Designing a minibinder against a bacterial peroxiredoxin

The target is a bacterial thioredoxin-dependent peroxiredoxin, an enzyme that reduces peroxides. Its site combines the start of a helix, a pair of strands and nearby loops, with many lysines and arginines. The binder has 64 residues and meets it with two helices. All structures and outcomes here are predictions from a model, untested at the bench.

Target sequence: MASSKLLEVGTRAPAFGLKDQDGTLRRLSHFKGRPVVLYFYPRDMTSGCTAQACEFRDQFPDFAALEVPVLGISPDAVDSHRKFADKHDLPFTLLADPKDDSGTPAVCEKYGVWQEKSMYGRRYKGVVRTTYLISPTGRITHRFDKVKPKEHAALVLQKLHEIA

Starting binder: QSPKEMLEEMRHMFHVEMEELQEEILDNGEDFSEEQREEVRAIFKEIVDTFEDSHQRLREIVNQ

The two are predicted to dock like this:
Amino acid sequence: MASSKLLEVGTRAPAFGLKDQDGTLRRLSHFKGRPVVLYFYPRDMTSGCTAQACEFRDQFPDFAALEVPVLGISPDAVDSHRKFADKHDLPFTLLADPKDDSGTPAVCEKYGVWQEKSMYGRRYKGVVRTTYLISPTGRITHRFDKVKPKEHAALVLQKLHEIA
Amino acid sequence: QSPKEMLEEMRHMFHVEMEELQEEILDNGEDFSEEQREEVRAIFKEIVDTFEDSHQRLREIVNQ
Repeated sequence: MASSKLLEVGTRAPAFGLKDQDGTLRRLSHFKGRPVVLYFYPRDMTSGCTAQACEFRDQFPDFAALEVPVLGISPDAVDSHRKFADKHDLPFTLLADPKDDSGTPAVCEKYGVWQEKSMYGRRYKGVVRTTYLISPTGRITHRFDKVKPKEHAALVLQKLHEIA
Repeated sequence: QSPKEMLEEMRHMFHVEMEELQEEILDNGEDFSEEQREEVRAIFKEIVDTFEDSHQRLREIVNQ
């Protein structure tokens, strides 16, 4: 298909190397041995993306107690992530996946979340809000599709308790 | 950043925000009748159509 396809549960999570909001290179392999929450969102500072990030922030002590890193990925640049994290006191990692020369954020594409979207027949490419749970050995154990920002962090935490 | 790139970035931001705002209004409008919900959708369609027309007109000027 012309659009990316979401990854299936049981497949190996694609590798990546992306800079976080402090400019530090983070690789998926750095988190081996722990379950990982990897969530993709369209854009820093929008109302929905802010609500989602703030809920992960508010639940962050519970994720930390489980030793589960939370990683948020969007096509925004490192400095945008820094401002977003500072404004909302976000304690978890935001990873920059800026568009390449073809206009595609490469890691978002590899995870199948860079898709054609439509609003009233007006098409555009964007990130579909998706969360993957990744096992300590690097396999996708769960996928949340068509994520609504409110209450999402609690649903993720509930799922982590179920598969622990 | 060229004006063409700025216009495309603005268009992307617009669509993300409009989707999020419409969803928030409809989700928090638990007392809305179906008729009111259709009116909200019609208003958002009008907003999106107007933006796309204006954006296209700007793109045509910038790409001369």

Each round mutates the binder and compares it with the parent sequence, the best design so far.

1. Binder His12 and His15, on the first helix, both rest against target Tyr124. What happens with p.His12Glu and p.His15Phe? The design ranks far better and becomes the parent sequence. Glu12 forms a salt bridge with target Lys99, while Phe15 spreads across target Met119, Arg122 and Tyr124. Charge pairing and broader nonpolar contact may both help.

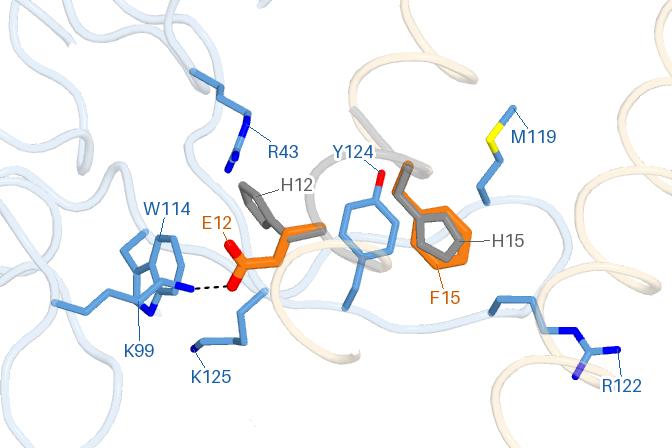
Mutations p.His12Glu and p.His15Phe (old side chains gray, new ones orange) beside target Lys99, Met119, Arg122 and Tyr124 (blue). In every panel, a dashed line is a polar contact in that particular model; the discussion ignores those that don't recur across predictions.

2. Binder Phe15 covers target Met119, Arg122 and Tyr124, and Asn28 only grazes target Lys150. How do p.Phe15Tyr and p.Asn28His compare? The ranking is essentially unchanged, so the parent sequence stays. Tyr15 keeps the same partners and His28 remains peripheral, suggesting that either aromatic ring suits position 15.

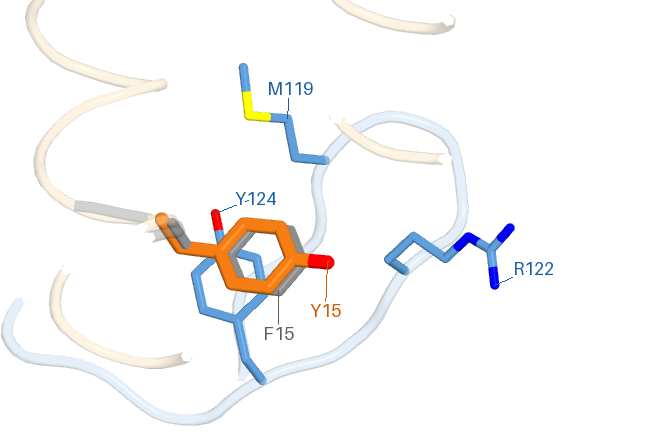
Mutation p.Phe15Tyr with target Met119, Arg122 and Tyr124.

3. Binder Arg11 hydrogen-bonds to the backbone of target Arg123. Glu20 hydrogen-bonds to target Thr46, Ser47 and Gly48 and pairs with target Arg129. What follows from p.Arg11Tyr and p.Glu20Asp? The modelled interaction gets much weaker. Tyr11 finds no lasting partner, and Asp20 keeps only the salt bridge. Losing arginine's long reach to the backbone may be costly, though this round cannot separate the mutations.

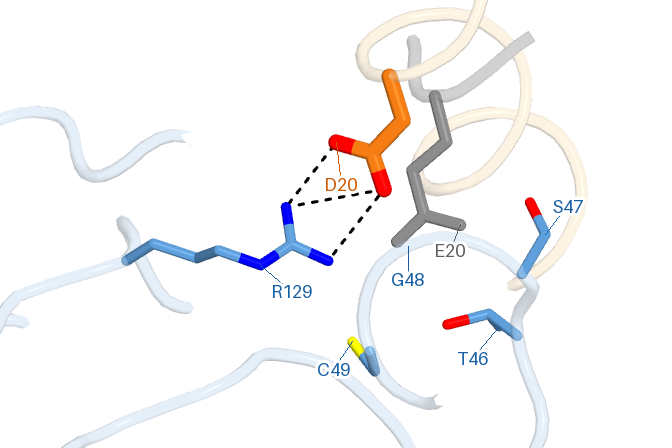
Mutation p.Glu20Asp with target Thr46, Ser47, Gly48 and Arg129.

4. Binder Phe15 lies on target Met119, Arg122 and Tyr124, and Glu17 on target Thr46. Where do p.Phe15Met and p.Glu17Asp leave the design? It ranks far lower. Met15 touches only target Tyr124. Asp17 pairs with target Arg43, but binder Val16 and Glu20 lose contacts around target Pro42, Ser47 and Gly48. A flexible chain probably covers this patch less well than a ring, and Asp17 may add to the disturbance.

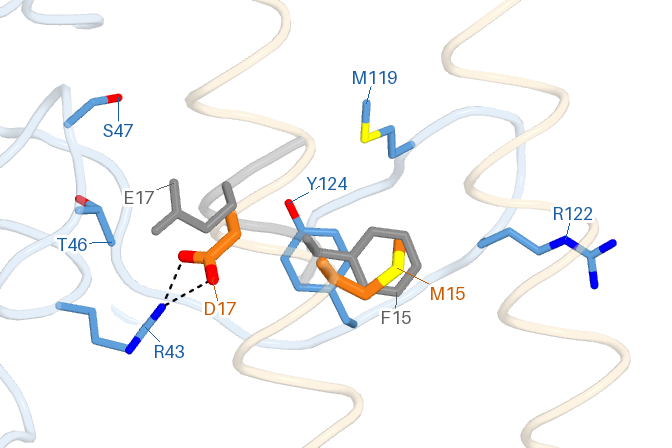
Mutations p.Phe15Met and p.Glu17Asp with target Arg43, Thr46, Met119, Arg122 and Tyr124.

5. Binder Met18 leans on target Met119, and Glu23 forms a salt bridge with target Lys148. What is the effect of p.Met18Trp and p.Glu23Tyr? The result ranks worse. Trp18 scarcely reaches its neighbour, Tyr23 has no stable contact, and binder Glu20 loses hydrogen bonds. The bulky rings apparently fail to replace the contacts they displace.

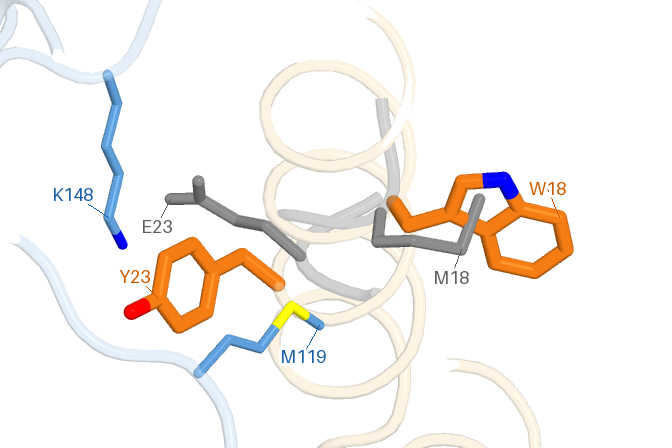
Mutations p.Met18Trp and p.Glu23Tyr with target Met119 and Lys148.

6. Binder Gln22 sits against target Met119 and Tyr120, hydrogen-bonding to the latter, which Lys45 on the second helix also touches. How do p.Gln22Ser and p.Lys45Arg fare? They rank much lower. Arg45 preserves its contact, but Ser22 merely brushes target Met119, and binder Glu19 loses its hydrogen bond to target Tyr124. Serine is probably too short for this position.

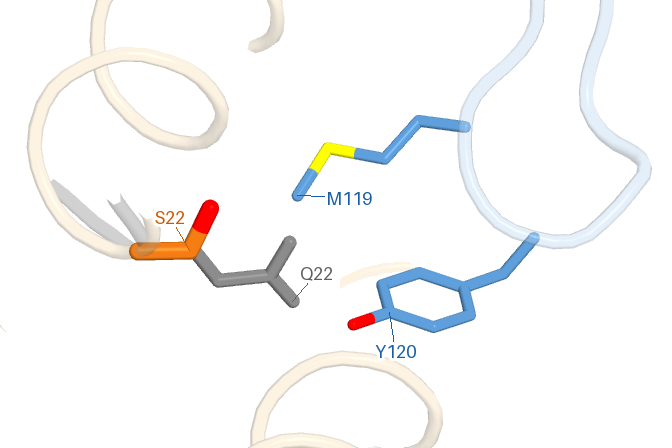
Mutation p.Gln22Ser with target Met119 and Tyr120.

7. Binder Met18 and Gln22 share target Met119, and Gln22 also contacts target Tyr120. What do p.Met18Asp and p.Gln22Arg do? The modelled interaction becomes far weaker. Asp18 hardly touches either residue, and Arg22 keeps the hydrogen bond without the packing. Binder Arg11, Phe15 and Glu19 also lose contacts. Stripping nonpolar cover from the target methionine is a plausible cause.

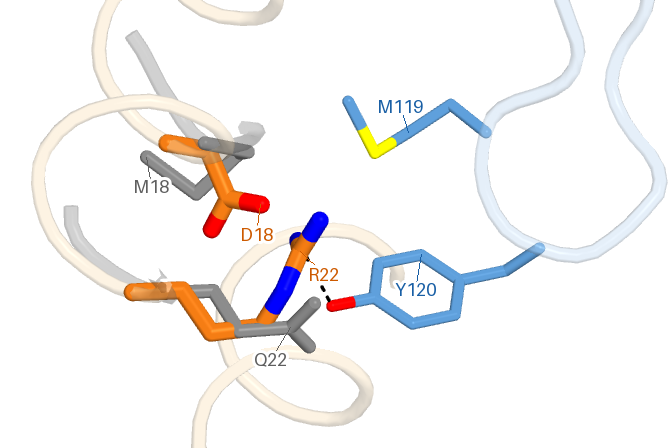
Mutations p.Met18Asp and p.Gln22Arg with target Met119 and Tyr120.

8. Binder Glu12 pairs with target Lys99, and Met13 rests on target Arg43 and Thr46. What comes of p.Glu12His and p.Met13Arg? The design ranks about level and is not kept. His12 hydrogen-bonds to target Arg43 and lies against target Tyr124, while Arg13 packs beside target Arg43 despite their like charges. The Lys99 bridge seems replaceable, hinting that Phe15 supplied much of the first round's gain.

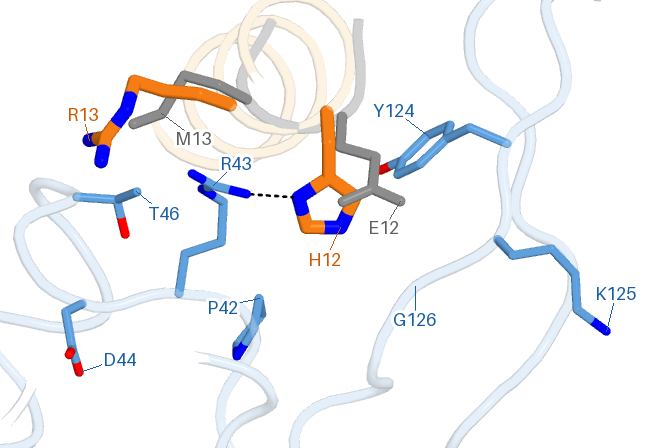
Mutations p.Glu12His and p.Met13Arg with target Arg43, Thr46 and Tyr124.

9. Binder Glu23 pairs with target Lys148, and Glu52, on the second helix, lies against target Arg122. How does the design respond to p.Glu23Asp and p.Glu52Met? It ranks lower. Asp23 falls out of contact, while Met52 retains the packing. Removing a negative charge beside the arginine may matter, possibly along with the lost salt bridge.

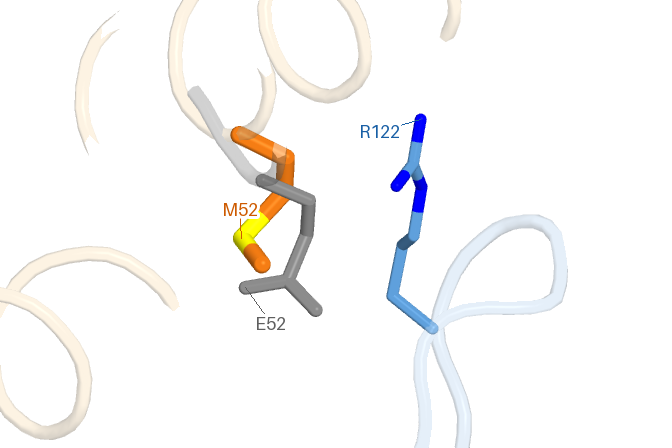
Mutation p.Glu52Met with target Arg122.

10. Binder Glu20 contacts target Thr46, Ser47, Gly48 and Arg129, while Gln22 meets target Met119 and Tyr120. What about p.Glu20Asp with p.Gln22Glu? The pair ranks higher and is carried forward as the new parent sequence. Asp20 again keeps only its salt bridge, Glu22 preserves glutamine's contacts, and binder Glu24 now reaches target Lys150. Extra negative charge may suit this basic site, though the contacts do not fully explain the gain. Since Asp20 is tolerated here, Tyr11 looks the likelier cause of the drop in round 3.

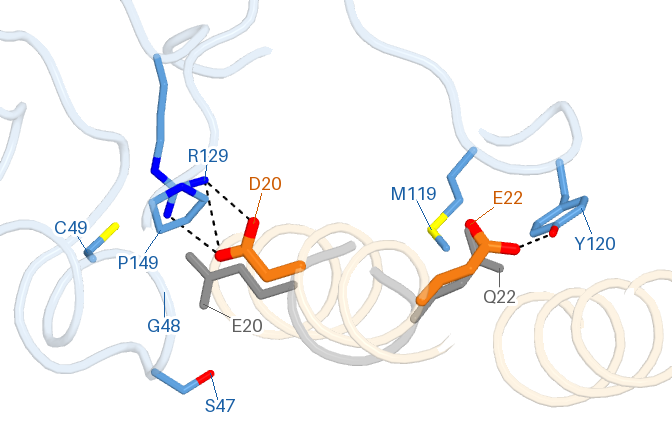
Mutations p.Glu20Asp and p.Gln22Glu with target Ser47, Gly48, Met119, Tyr120 and Arg129.

11. Binder Glu22 touches target Met119 and Tyr120, and the backbone of Arg41, on the second helix, hydrogen-bonds to that tyrosine. What results from p.Glu22Lys and p.Arg41Lys? The modelled interaction gets weaker. Both hydrogen bonds survive, but Lys22 no longer packs against the tyrosine. That loss and the charge reversal are likely contributors, in keeping with Arg22 earlier.

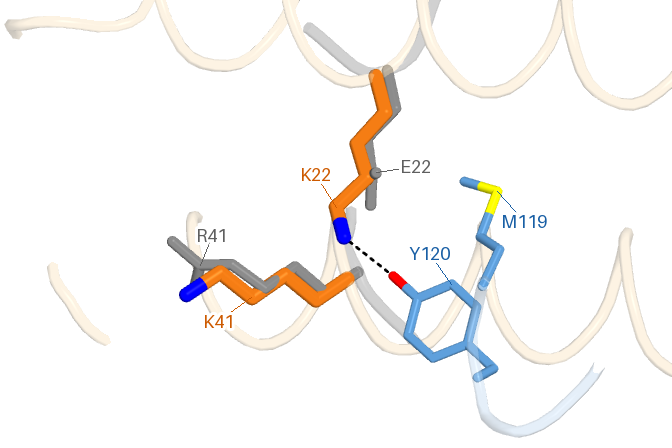
Mutations p.Glu22Lys and p.Arg41Lys with target Met119 and Tyr120.

12. Binder Glu9 skims target Arg43, and Arg11 bonds to the backbone of target Arg123. How do p.Glu9Asp and p.Arg11Lys rank? They rank worse than the parent sequence. Asp9 gains a salt bridge with target Arg43, but Lys11 loses the hydrogen bond. Positive charge alone seems unable to replace arginine's guanidinium group.

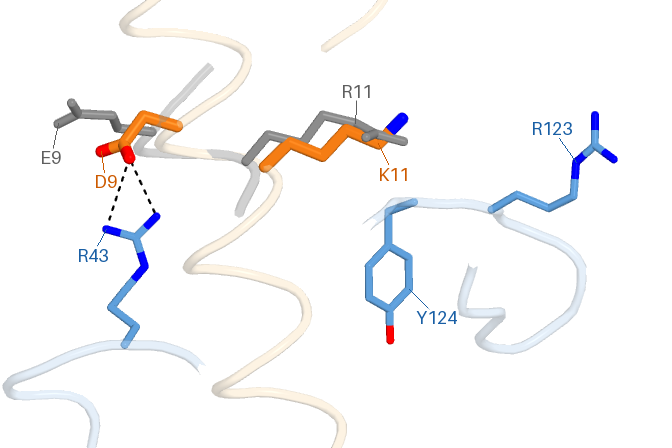
Mutations p.Glu9Asp and p.Arg11Lys with target Arg43, Arg123 and Tyr124.

13. Binder Arg11 holds the backbone of target Arg123, and Met13 rests on target Arg43. What happens when p.Arg11Lys accompanies p.Met13His? The ranking falls much lower. Lys11 again misses the hydrogen bond, while His13 touches target Arg43 and Thr46. The missing bond probably contributes, but the contacts do not explain the larger drop.

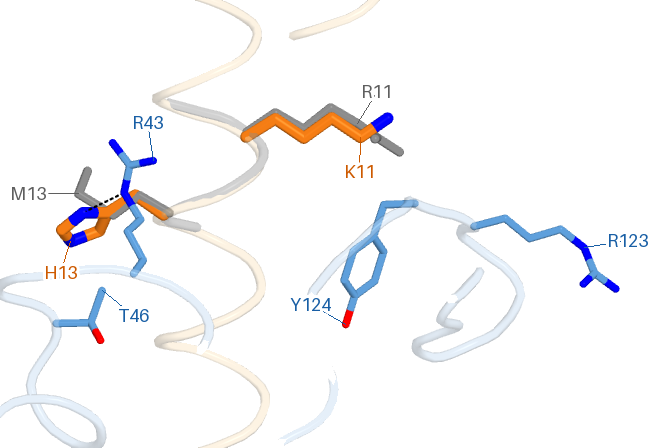
Mutations p.Arg11Lys and p.Met13His with target Arg43, Thr46, Arg123 and Tyr124.

14. Binder Glu9 is just within reach of target Arg43, and Glu30, in the loop, has no regular partner. What do p.Glu9Asp and p.Glu30Lys bring? The modelled interaction holds roughly steady, and neither is kept. Asp9 forms its salt bridge again, and Lys30 stays clear of the target. This points to Lys11 as the main liability in round 12.

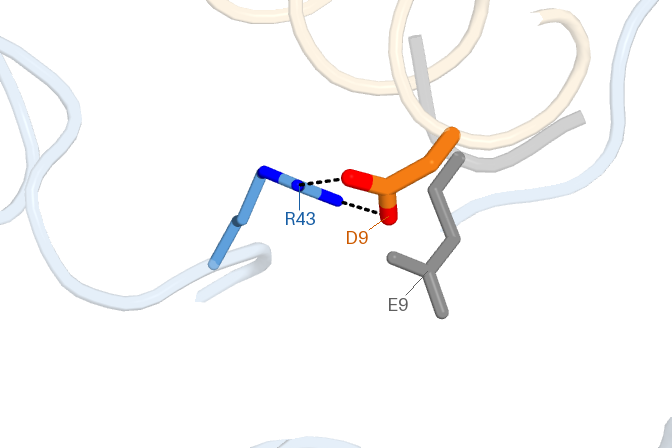
Mutation p.Glu9Asp with target Arg43.

15. Binder Leu21 has no consistent target contact, and Glu23 lies against target Lys148. Where do p.Leu21Lys and p.Glu23Asp place the design? It ranks about the same, leaving the parent sequence in place. Lys21 brushes target Ser47, and Asp23 loses contact. Position 23 therefore looks dispensable here, which casts suspicion on Met52 in round 9.

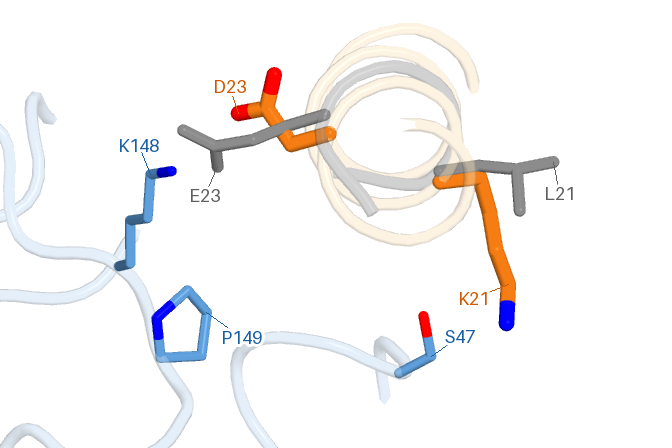
Mutations p.Leu21Lys and p.Glu23Asp with target Ser47, Lys148 and Pro149.

16. Binder Val16 nestles against target Pro42 and Thr46, and Glu23 against target Lys148. What follows from p.Val16Phe and p.Glu23Asp? This design ranks worse. Phe16 leaves target Thr46 and contacts target Pro42, Arg43, Tyr124 and Gly126, while Asp23 is again unengaged. Because Asp23 was just tolerated, the ring is the likelier problem, perhaps too large for valine's niche.

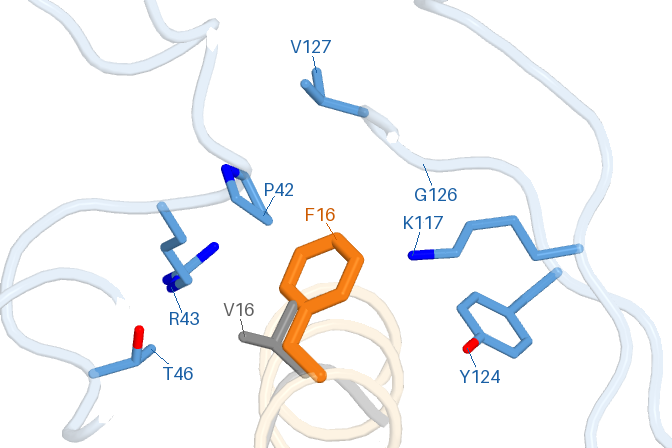
Mutation p.Val16Phe with target Pro42, Arg43, Thr46, Tyr124 and Gly126.

17. Binder Met18 touches target Met119, and Asp27 pairs with target Lys148. How do p.Met18Leu and p.Asp27Asn compare? The ranking barely moves, and the parent sequence stands. Leu18 maintains the packing, while Asn27 loses the salt bridge. A medium-sized nonpolar residue appears sufficient at 18, and the outlying bridge seems to contribute little.

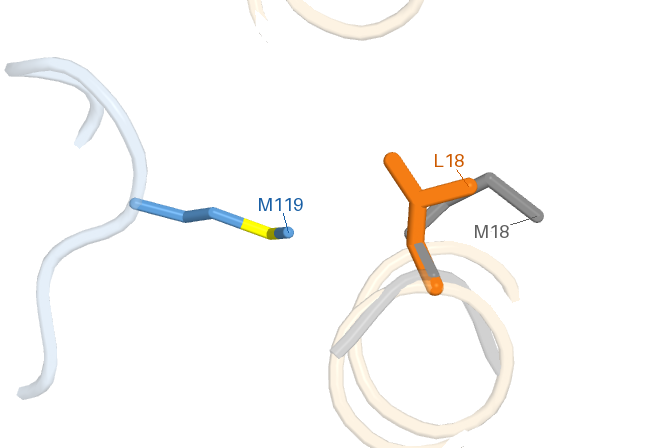
Mutation p.Met18Leu with target Met119.

18. Binder Arg41 hydrogen-bonds through its backbone to target Tyr120, against which Phe44 packs. What is the effect of p.Arg41Leu and p.Phe44Arg? The modelled interaction gets far weaker. Leu41 hardly touches the tyrosine. Arg44 hydrogen-bonds to it and also contacts target Met119, but binder Glu22 loses its hold on both. Arginine probably disrupts the arrangement around this nonpolar patch, though Leu41 may share responsibility.

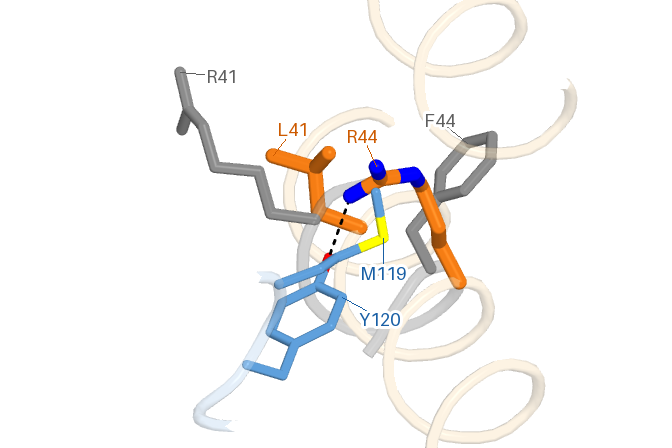
Mutations p.Arg41Leu and p.Phe44Arg with target Met119 and Tyr120.

The best design comes from round 10 and carries p.His12Glu, p.His15Phe, p.Glu20Asp and p.Gln22Glu. It ranks far better than the start, and its interface is predicted with confidence.

Final binder: QSPKEMLEEMREMFFVEMEDLEEEILDNGEDFSEEQREEVRAIFKEIVDTFEDSHQRLREIVNQ

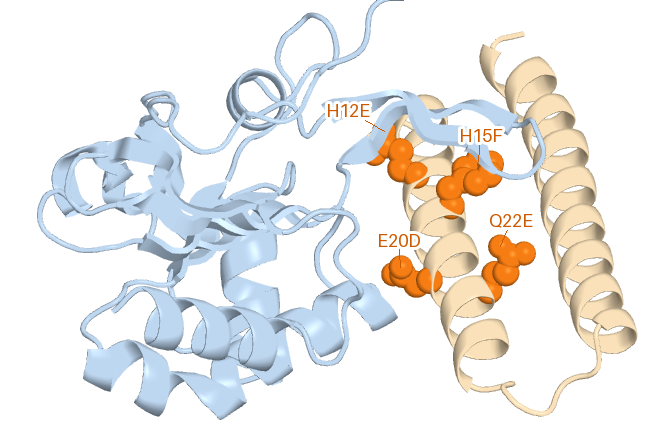
The final complex, with the target pale blue, the binder pale orange and the side chains that differ from the start as orange spheres.

The predictions favor a binder that covers target Met119, Tyr120, Arg122 and Tyr124. That means phenylalanine or tyrosine at binder position 15, methionine or leucine at 18, glutamate at 22 and phenylalanine at 44. They also favor arginine at 11, reaching the backbone of target Arg123, and compact valine at 16, against target Pro42 and Thr46.

Acidic binder residues complement the surrounding charges: Glu19 meets target Lys117, Asp20 meets target Arg129, and Asp49 and Glu52 meet target Arg122. Salt bridges from binder positions 9, 12 and 27 appear less important. The predictions argue against replacing Arg11, adding bulk at 16 or 18, shortening or placing positive charge at 22, and putting charged residues at 18 or 44. Because mutations were tried in pairs, these preferences for individual positions remain inferences.